Designing a minibinder against a blue copper domain protein

The target was a blue (type 1) copper domain-containing protein from Bacteria candidate phyla.

Target sequence: MKRLLFLLALVSTVAAAEYSVDISDFVFDPVTLTIMEGDTVTWTNLDQVPHTATADDATWDSGTLNHGESWSHTFDASGTWDYHCTFHPMMTGTVVVEPQSGAENGSWGEIKGLFN

Starting binder sequence: SEELAVKEMKGIMRLVIKSGKTKDPEEIYELAMEDMKKSPYGMIMEEYAKNPKNVEEMMKDFFQ

Predicted complex (target, then binder):
Amino acid sequence: MKRLLFLLALVSTVAAAEYSVDISDFVFDPVTLTIMEGDTVTWTNLDQVPHTATADDATWDSGTLNHGESWSHTFDASGTWDYHCTFHPMMTGTVVVEPQSGAENGSWGEIKGLFN
Amino acid sequence: SEELAVKEMKGIMRLVIKSGKTKDPEEIYELAMEDMKKSPYGMIMEEYAKNPKNVEEMMKDFFQ
């Protein structure tokens, strides 16, 4: 009983990662960011003028980020989100969200077999 | 402030240049002003631009 619970506690989960996008000199840096489902992105405005990070399809929007302000968004679905600053529409960026691999499903099935 | 509005306008003009859609300084200015009107500083920039000397000085500084 204790050993089985200990083994279940050692089954690792994929930890969500955190990424940063800096807004400086009217540029999103990095301009294209690739992440996995469940990851969080934080935009920080380093410019003295205000900016936004606003999805082109309007599904998310930081609102106005003044100098030094940050906003975070967690991407729970795979896909590609082009976005822009609403004040400066030529300021554009992209977040590419890849699906989590199903490789762990096979490994979990093998683990179950060891306990039977 | 006027200083932040001018800084913002210059930033937008850099974006227009980077896009490669035009090299004409007058068109760069006009496109940048269109976007500037969407900014909180747009009204300040419009007032600043009413004095043609202000625009001339900004454009001379930017393109030199």
């Amino acid at each position: 009983m204790k050993r089985l619970l200990f083994l279940l506690a050692l089954v690792s989960t994929v930890a969500a990662a955190e990424y940063s996008v800096d807004i400086s000199d009217f540029v999103f840096d990095p301009v294209t960011l690739t992440i996995m489902e469940g990851d969080t992105v934080t935009w920080t405005n380093l410019d003295q003028v205000p900016h936004t990070a606003t999805a082109d399809d309007a599904t998310w929007d930081s609102g106005t980020l003044n100098h030094g302000e940050s906003w975070s968004h967690t991407f729970d679905a795979s896909g590609t989100w082009d976005y822009h600053c609403t004040f400066h529409p030529m300021m554009t960026g992209t977040v590419v969200v890849e699906p989590q691999s199903g490789a762990e499903n096979g490994s979990w099935g093998e683990i179950k077999g060891l306990f039977n | 402030s006027e200083e932040l509005a001018v800084k913002e306008m210059k930033g937008i003009m850099r974006l227009v240049i980077k896009s490669g859609k035009t090299k004409d300084p007058e068109e760069i200015y006009e496109l940048a002003m269109e976007d500037m009107k969407k900014s909180p500083y747009g009204m300040i920039m419009e007032e600043y631009a009413k004095n043609p000397k202000n625009v001339e000085e900004m454009m001379k500084d930017f393109f030199q």

All structures were computed rather than measured, as was every verdict on whether a replacement strengthened binding, weakened it or left it alone.

We begin with a design that paired L15Q, in the binder's first helix, with K38D, in its second. It came out behind the starting sequence in the prediction. One replacement made a hydrophobic side chain polar and the other reversed a charge, but neither binder could be placed reliably on the target, so no contact explained the loss.

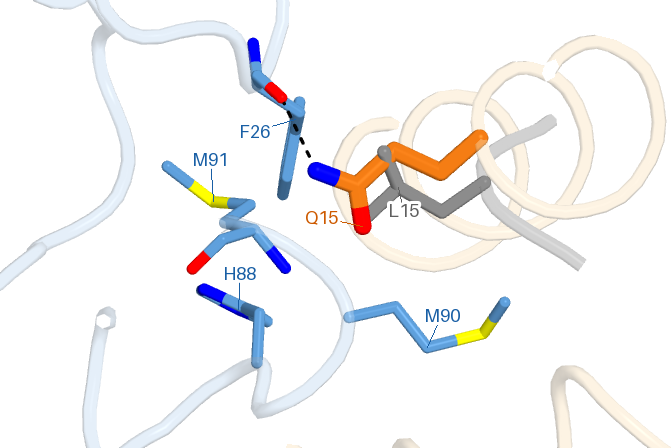
L15Q is shown near the target's Phe26, His88, Met90 and Met91, with the old side chain gray, the new one orange and target residues blue. Each close-up shows one of several predicted models, with close polar atoms joined by dashes; the description keeps to bonds found in a majority of the models.

D35E, in the second helix, underperformed in silico. It kept the negative charge and lengthened the side chain by one carbon. The binding position remained uncertain, leaving the reason open.

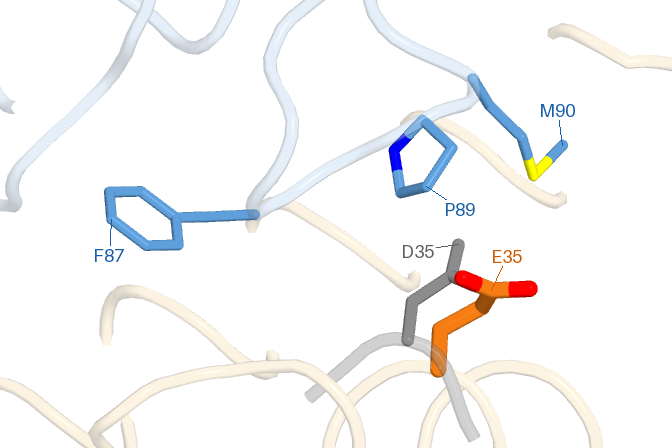
D35E is shown with the target's Phe87, Pro89 and Met90.

With P40A, in the loop after the second helix, the modelled interface deteriorated. Alanine frees a backbone that proline restrains, but there was no dependable pose in which to see the consequences.

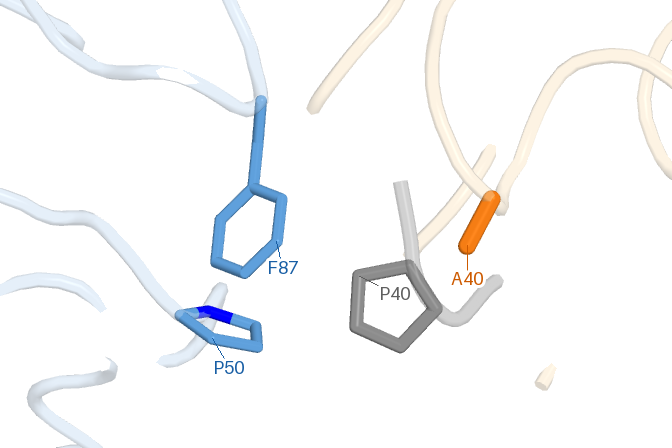
P40A is shown with the target's Pro50 and Phe87.

The next design combined L4F and R14F in the first helix with P40E in the loop, and was predicted to diminish binding. Two aromatic rings and an acid still gave no settled complex, and their effects could not be separated.

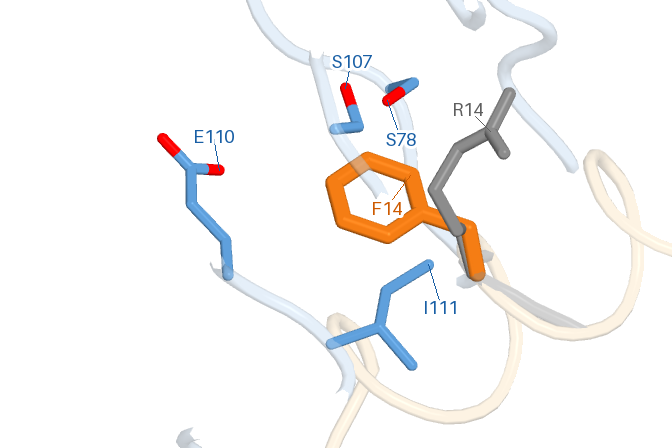
R14F is shown with the target's Ser78, Ser107, Glu110 and Ile111, with the old binder laid onto the new pose.

K18R, in the first helix, came out far ahead in the prediction and became the best design so far. Where the lysine version had no convincing pose, the binder's Arg18 formed a salt bridge with the target's Asp25 and hydrogen bonds to the backbone of Asp25 and Phe26. Both side chains are positive, so why the difference? Arginine's flat guanidinium group donates hydrogen bonds across a wider span, which probably let it hold an acid and the nearby backbone together.

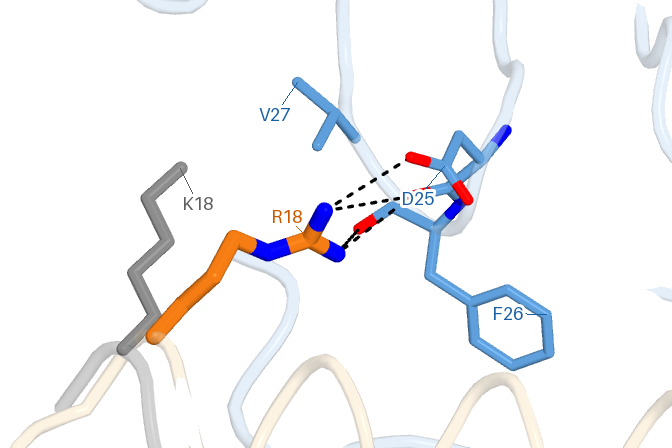
K18R is shown with the target's Asp25, Phe26 and Val27.

Building on that, R14L made the modelled interface deteriorate sharply. The binder's Arg14, one helical turn from Arg18, had also formed a salt bridge with the target's Asp25. Leucine cannot pair with an acid, and the pose became uncertain, suggesting that Arg18 alone was not enough.

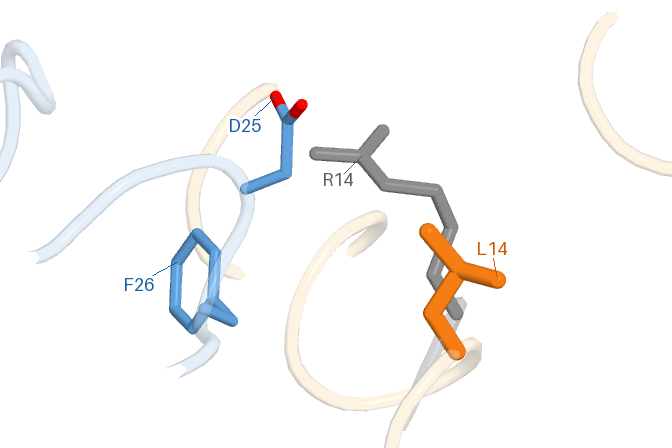
R14L is shown with the target's Asp25 and Phe26.

L15F together with P40F fell far behind the best design so far in the prediction. The binder's Leu15 had rested against the target's Phe26, Met90 and Met91, and its Pro40 against the target's Pro50 and Phe87. Both replacements were hydrophobic, yet no clear pose survived. Either ring may have been too bulky.

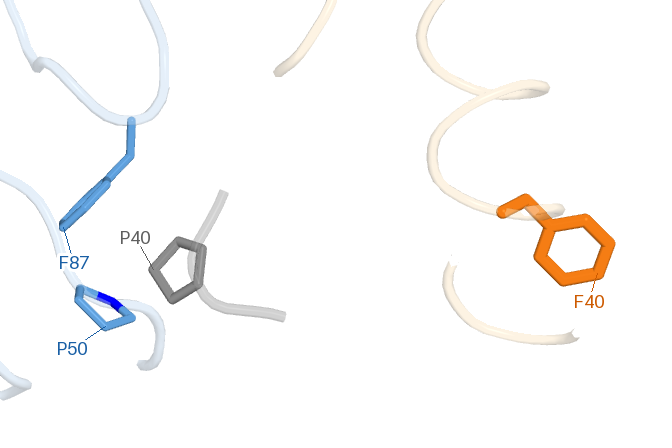
P40F is shown with the target's Pro50 and Phe87, with the variant laid onto the earlier design's pose.

R14K with V16G, both in the first helix, underperformed in silico. The binder's Lys14 kept the salt bridge to the target's Asp25, and Gly16, like the valine, only grazed the target's Met90. The contacts therefore did not explain the decline. Glycine may have loosened the helix, or lysine may have held the acid less well.

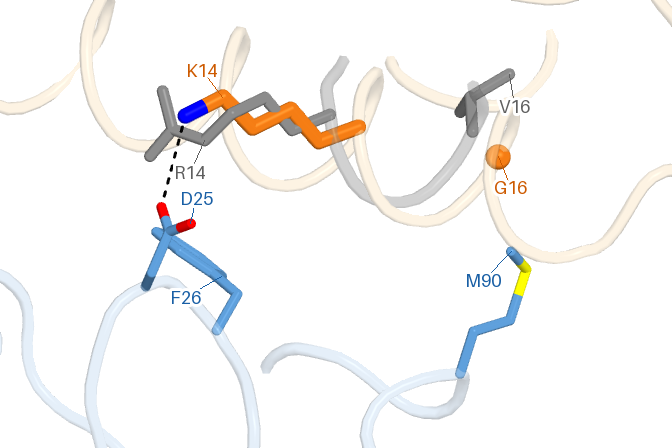
R14K and V16G are shown with the target's Asp25, Phe26 and Met90.

Combining K38P with P40F was predicted to diminish binding greatly. The binder's Lys38 had brushed the target's Phe87 and Pro89, while Pro40 lay against the target's Pro50 and Phe87. Afterwards the binder could not be placed with confidence. Proline might have distorted the second helix, or phenylalanine crowded the loop contact.

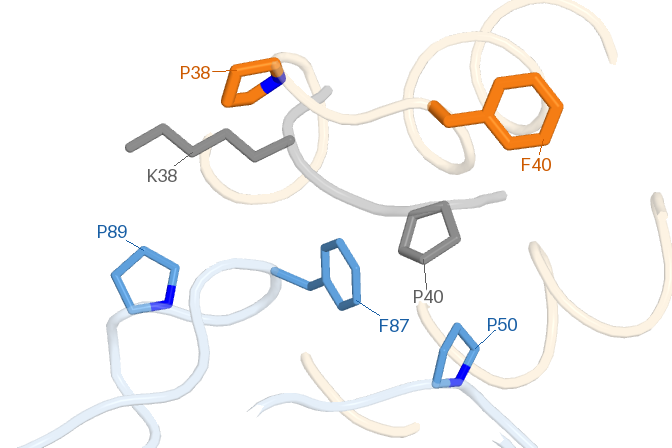
P40F and K38P are shown with the target's Pro50, Phe87 and Pro89.

For E8I in the first helix and Y41I in the loop, the modelled interface deteriorated severely. The binder's Glu8 had lain against the target's Phe26, Val49 and His88, hydrogen bonding to the histidine, and its Tyr41 had covered the target's Val49 and Pro50. The isoleucines offered neither that hydrogen bond nor a broad ring, and either loss could explain why the pose became unreliable.

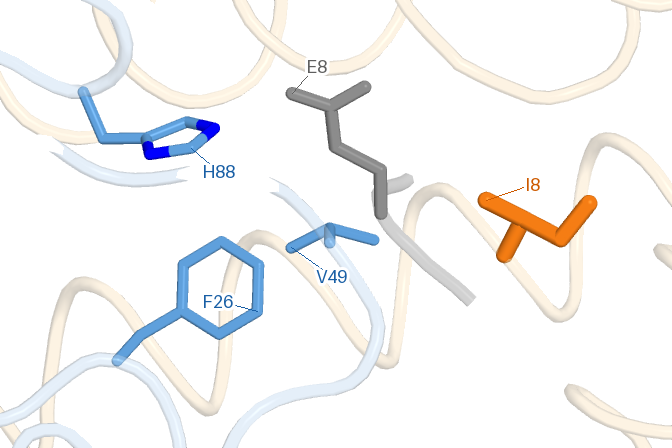
E8I is shown with the target's Phe26, Val49 and His88, with the variant laid onto the earlier design's pose.

K38R came out behind in the prediction. The binder's Arg38 packed against the target's Phe87 and Pro89, which lysine had only skimmed, so the contacts alone did not account for the result. Perhaps pressing a charged group against a nonpolar patch cost more than the added contact returned.

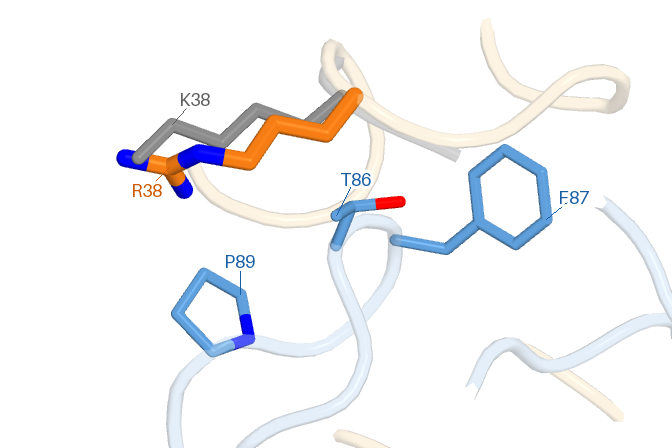
K38R is shown with the target's Thr86, Phe87 and Pro89.

L31K and K38N, both in the second helix, outperformed the best design so far in silico and were carried forward. Binder position 31 had no persistent target contact before or after. Asn38 lightly touched the target's Thr86 and Phe87, in place of Phe87 and Pro89. Removing a charge there may have helped, but the contacts were too faint to say which replacement mattered.

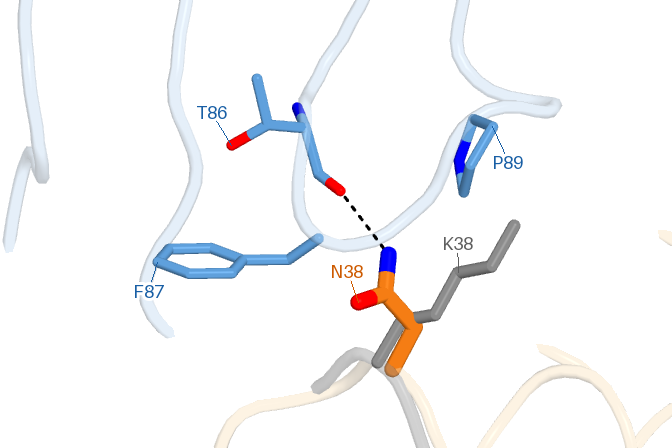
K38N is shown with the target's Thr86, Phe87 and Pro89.

L15W was predicted to diminish binding drastically. The binder's Leu15 had nestled among the target's Phe26, Met90 and Met91, whereas tryptophan left no trustworthy pose. Together with the earlier design containing Phe15, this suggested a hydrophobic site with little room for an aromatic ring.

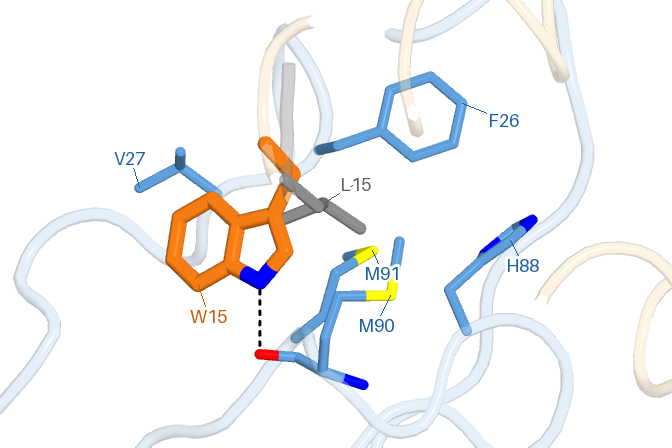
L15W is shown with the target's Phe26, Val27, His88, Met90 and Met91.

With S39G, in the loop, the modelled interface improved, giving a new best design so far. The binder's Ser39 had grazed the target's Phe87 and His88, and glycine grazed only Phe87. Elsewhere, the binder's Tyr41 gained packing against the target's Pro50, while Arg18 lost its hydrogen bond to the backbone of the target's Phe26. Glycine's flexibility may have let the loop settle more comfortably.

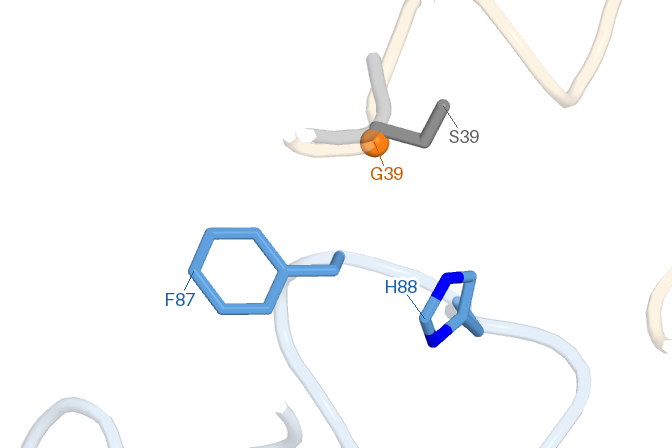
S39G is shown with the target's Phe87 and His88.

L4Y with R14D underperformed badly in silico. The binder's Leu4 had leaned on the target's Gln48, and Arg14 had both packed against and paired with the target's Asp25. The variant had no well-defined pose. Setting one acid opposite another was a likely cause, consistent with R14L, although the larger tyrosine may have contributed.

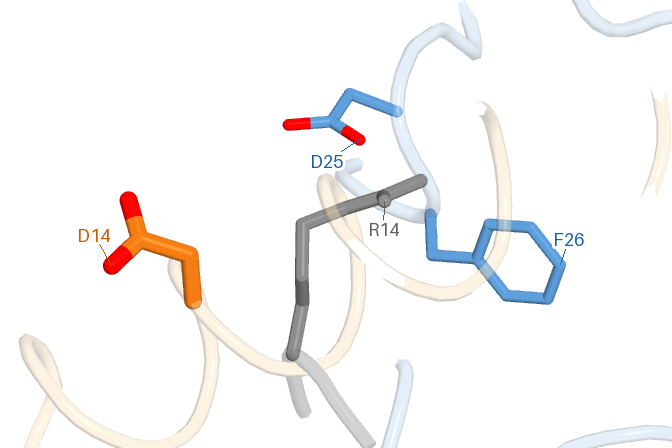
R14D is shown with the target's Asp25 and Phe26, with the variant laid onto the earlier design's pose.

K7I, N38L and P40A together were predicted to boost binding, and all three were kept. In the binder's first helix, Ile7 packed against the target's Val49, where lysine had only brushed Phe26, Gln48 and Val49. Leu38 settled onto the target's Pro89, replacing asparagine's glancing contacts with Thr86, Phe87 and Pro89. Ala40 preserved proline's packing on the target's Pro50 and Phe87, and the binder's Tyr41 regained contact with the target's Val49.

Matching hydrophobic side chains to hydrophobic surface plausibly helped, though no single replacement could take the credit. Remember that P40A alone had come out behind in the starting sequence, so its effect may have depended on context.

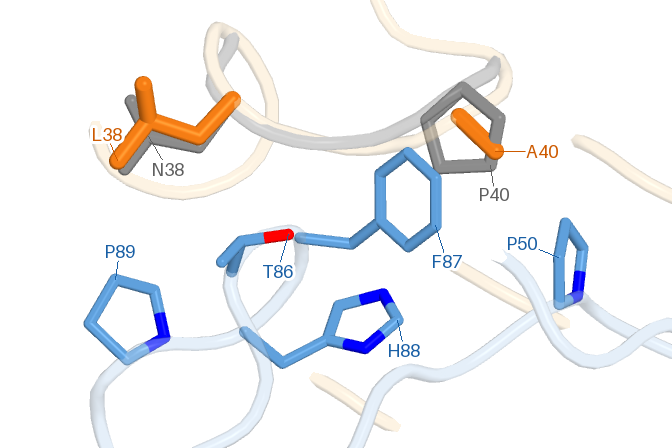
P40A and N38L are shown with the target's Pro50, Thr86, Phe87, His88 and Pro89.

E8M came out far behind this new best design so far in the prediction. The binder's Glu8 had packed against the target's Phe26 and His88 and hydrogen bonded to the latter. Methionine has similar reach but no carboxylate, and the binder lost its defined position. That pointed to the polar bond as the important feature.

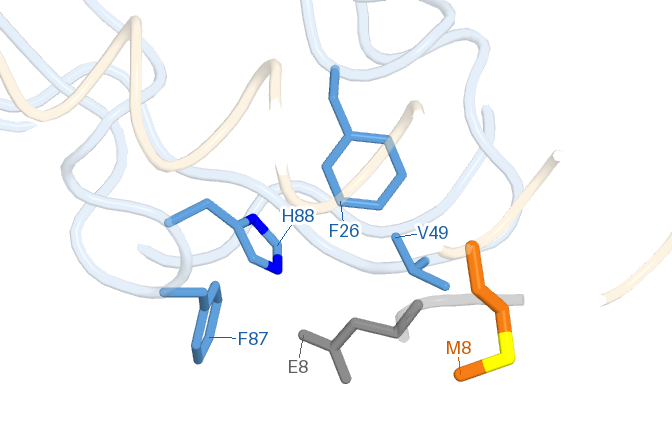
E8M is shown with the target's Phe26, Val49, Phe87 and His88, with the variant laid onto the earlier design's pose.

A40I made the modelled interface deteriorate steeply. The binder's Ile40 touched the target's Pro50 and Phe87 just as alanine had, so the contacts gave no explanation. Its bulky, branched side chain may have strained a close fit, which would agree with both designs containing Phe40.

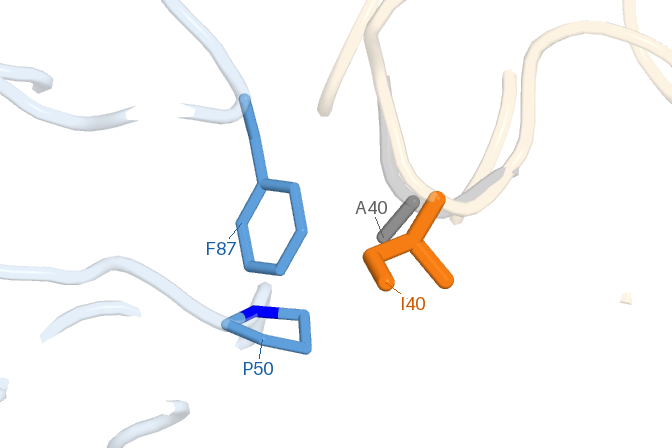
A40I is shown with the target's Pro50 and Phe87.

E8S, I12P and L15M, all in the first helix, underperformed by a wide margin in silico. The binder's Glu8 and Ile12 had both met the target's His88, and Leu15 its Phe26, Met90 and Met91. No reliable pose remained. Serine was probably too short for the hydrogen bond and proline may have broken the helix, so methionine's own effect was unknown.

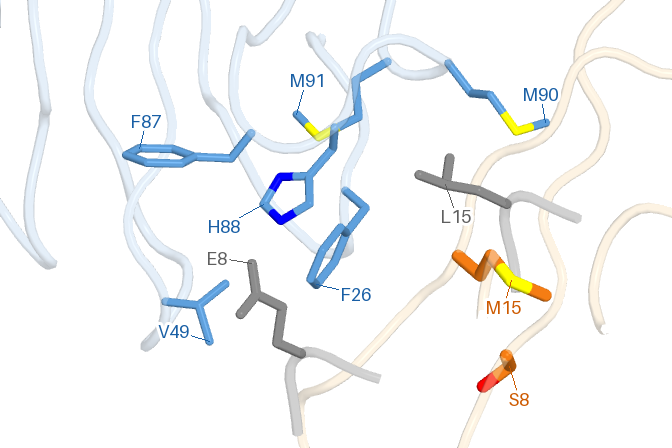
L15M and E8S are shown with the target's Phe26, Val49, Phe87, His88, Met90 and Met91, with the variant laid onto the earlier design's pose.

The best design overall carried K7I, K18R, L31K, K38L, S39G and P40A. It came out far ahead of the start in the prediction, with a confidently modelled interface.

Final binder sequence: SEELAVIEMKGIMRLVIRSGKTKDPEEIYEKAMEDMKLGAYGMIMEEYAKNPKNVEEMMKDFFQ

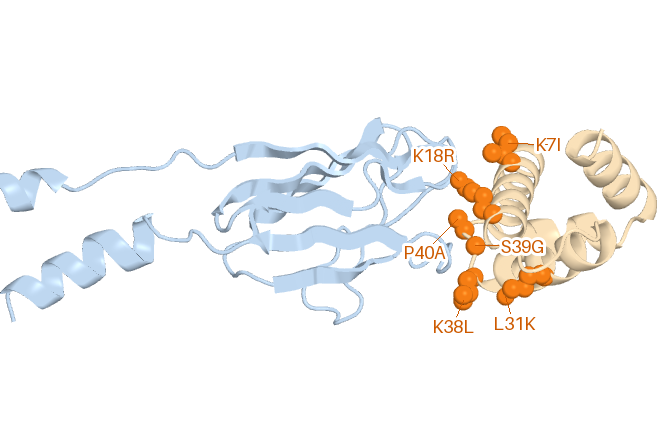
The final complex is shown with the target pale blue, the binder pale orange and the side chains that differ from the start as orange spheres.

So what did this target want? The predictions favored a binder that covered its largely hydrophobic loops and made a few precise polar contacts. Those came from the binder's first helix: Arg14 pairing with the target's Asp25, Arg18 bonding to that residue's backbone, and Glu8 bonding to the target's His88.

Around them, the predictions favored moderately sized nonpolar side chains. The binder's Leu15 met the target's Phe26, Met90 and Met91, its Ile12 met His88, its Ile7 met Val49, and its Leu38 met Pro89, while its Leu4 rested on Gln48. In the binder's loop, they favored a flexible Gly39, a compact residue at position 40 against the target's Pro50 and Phe87, and the ring of Tyr41 over Val49 and Pro50. Several of these were never tested individually.

On the binder, the predictions argued against removing the positive charge at position 14 or the glutamate at 8, and against aromatic bulk at 15, large side chains at 40 and arginine at 38. Designs that put proline or glycine into a helix also fell behind, though always alongside other replacements.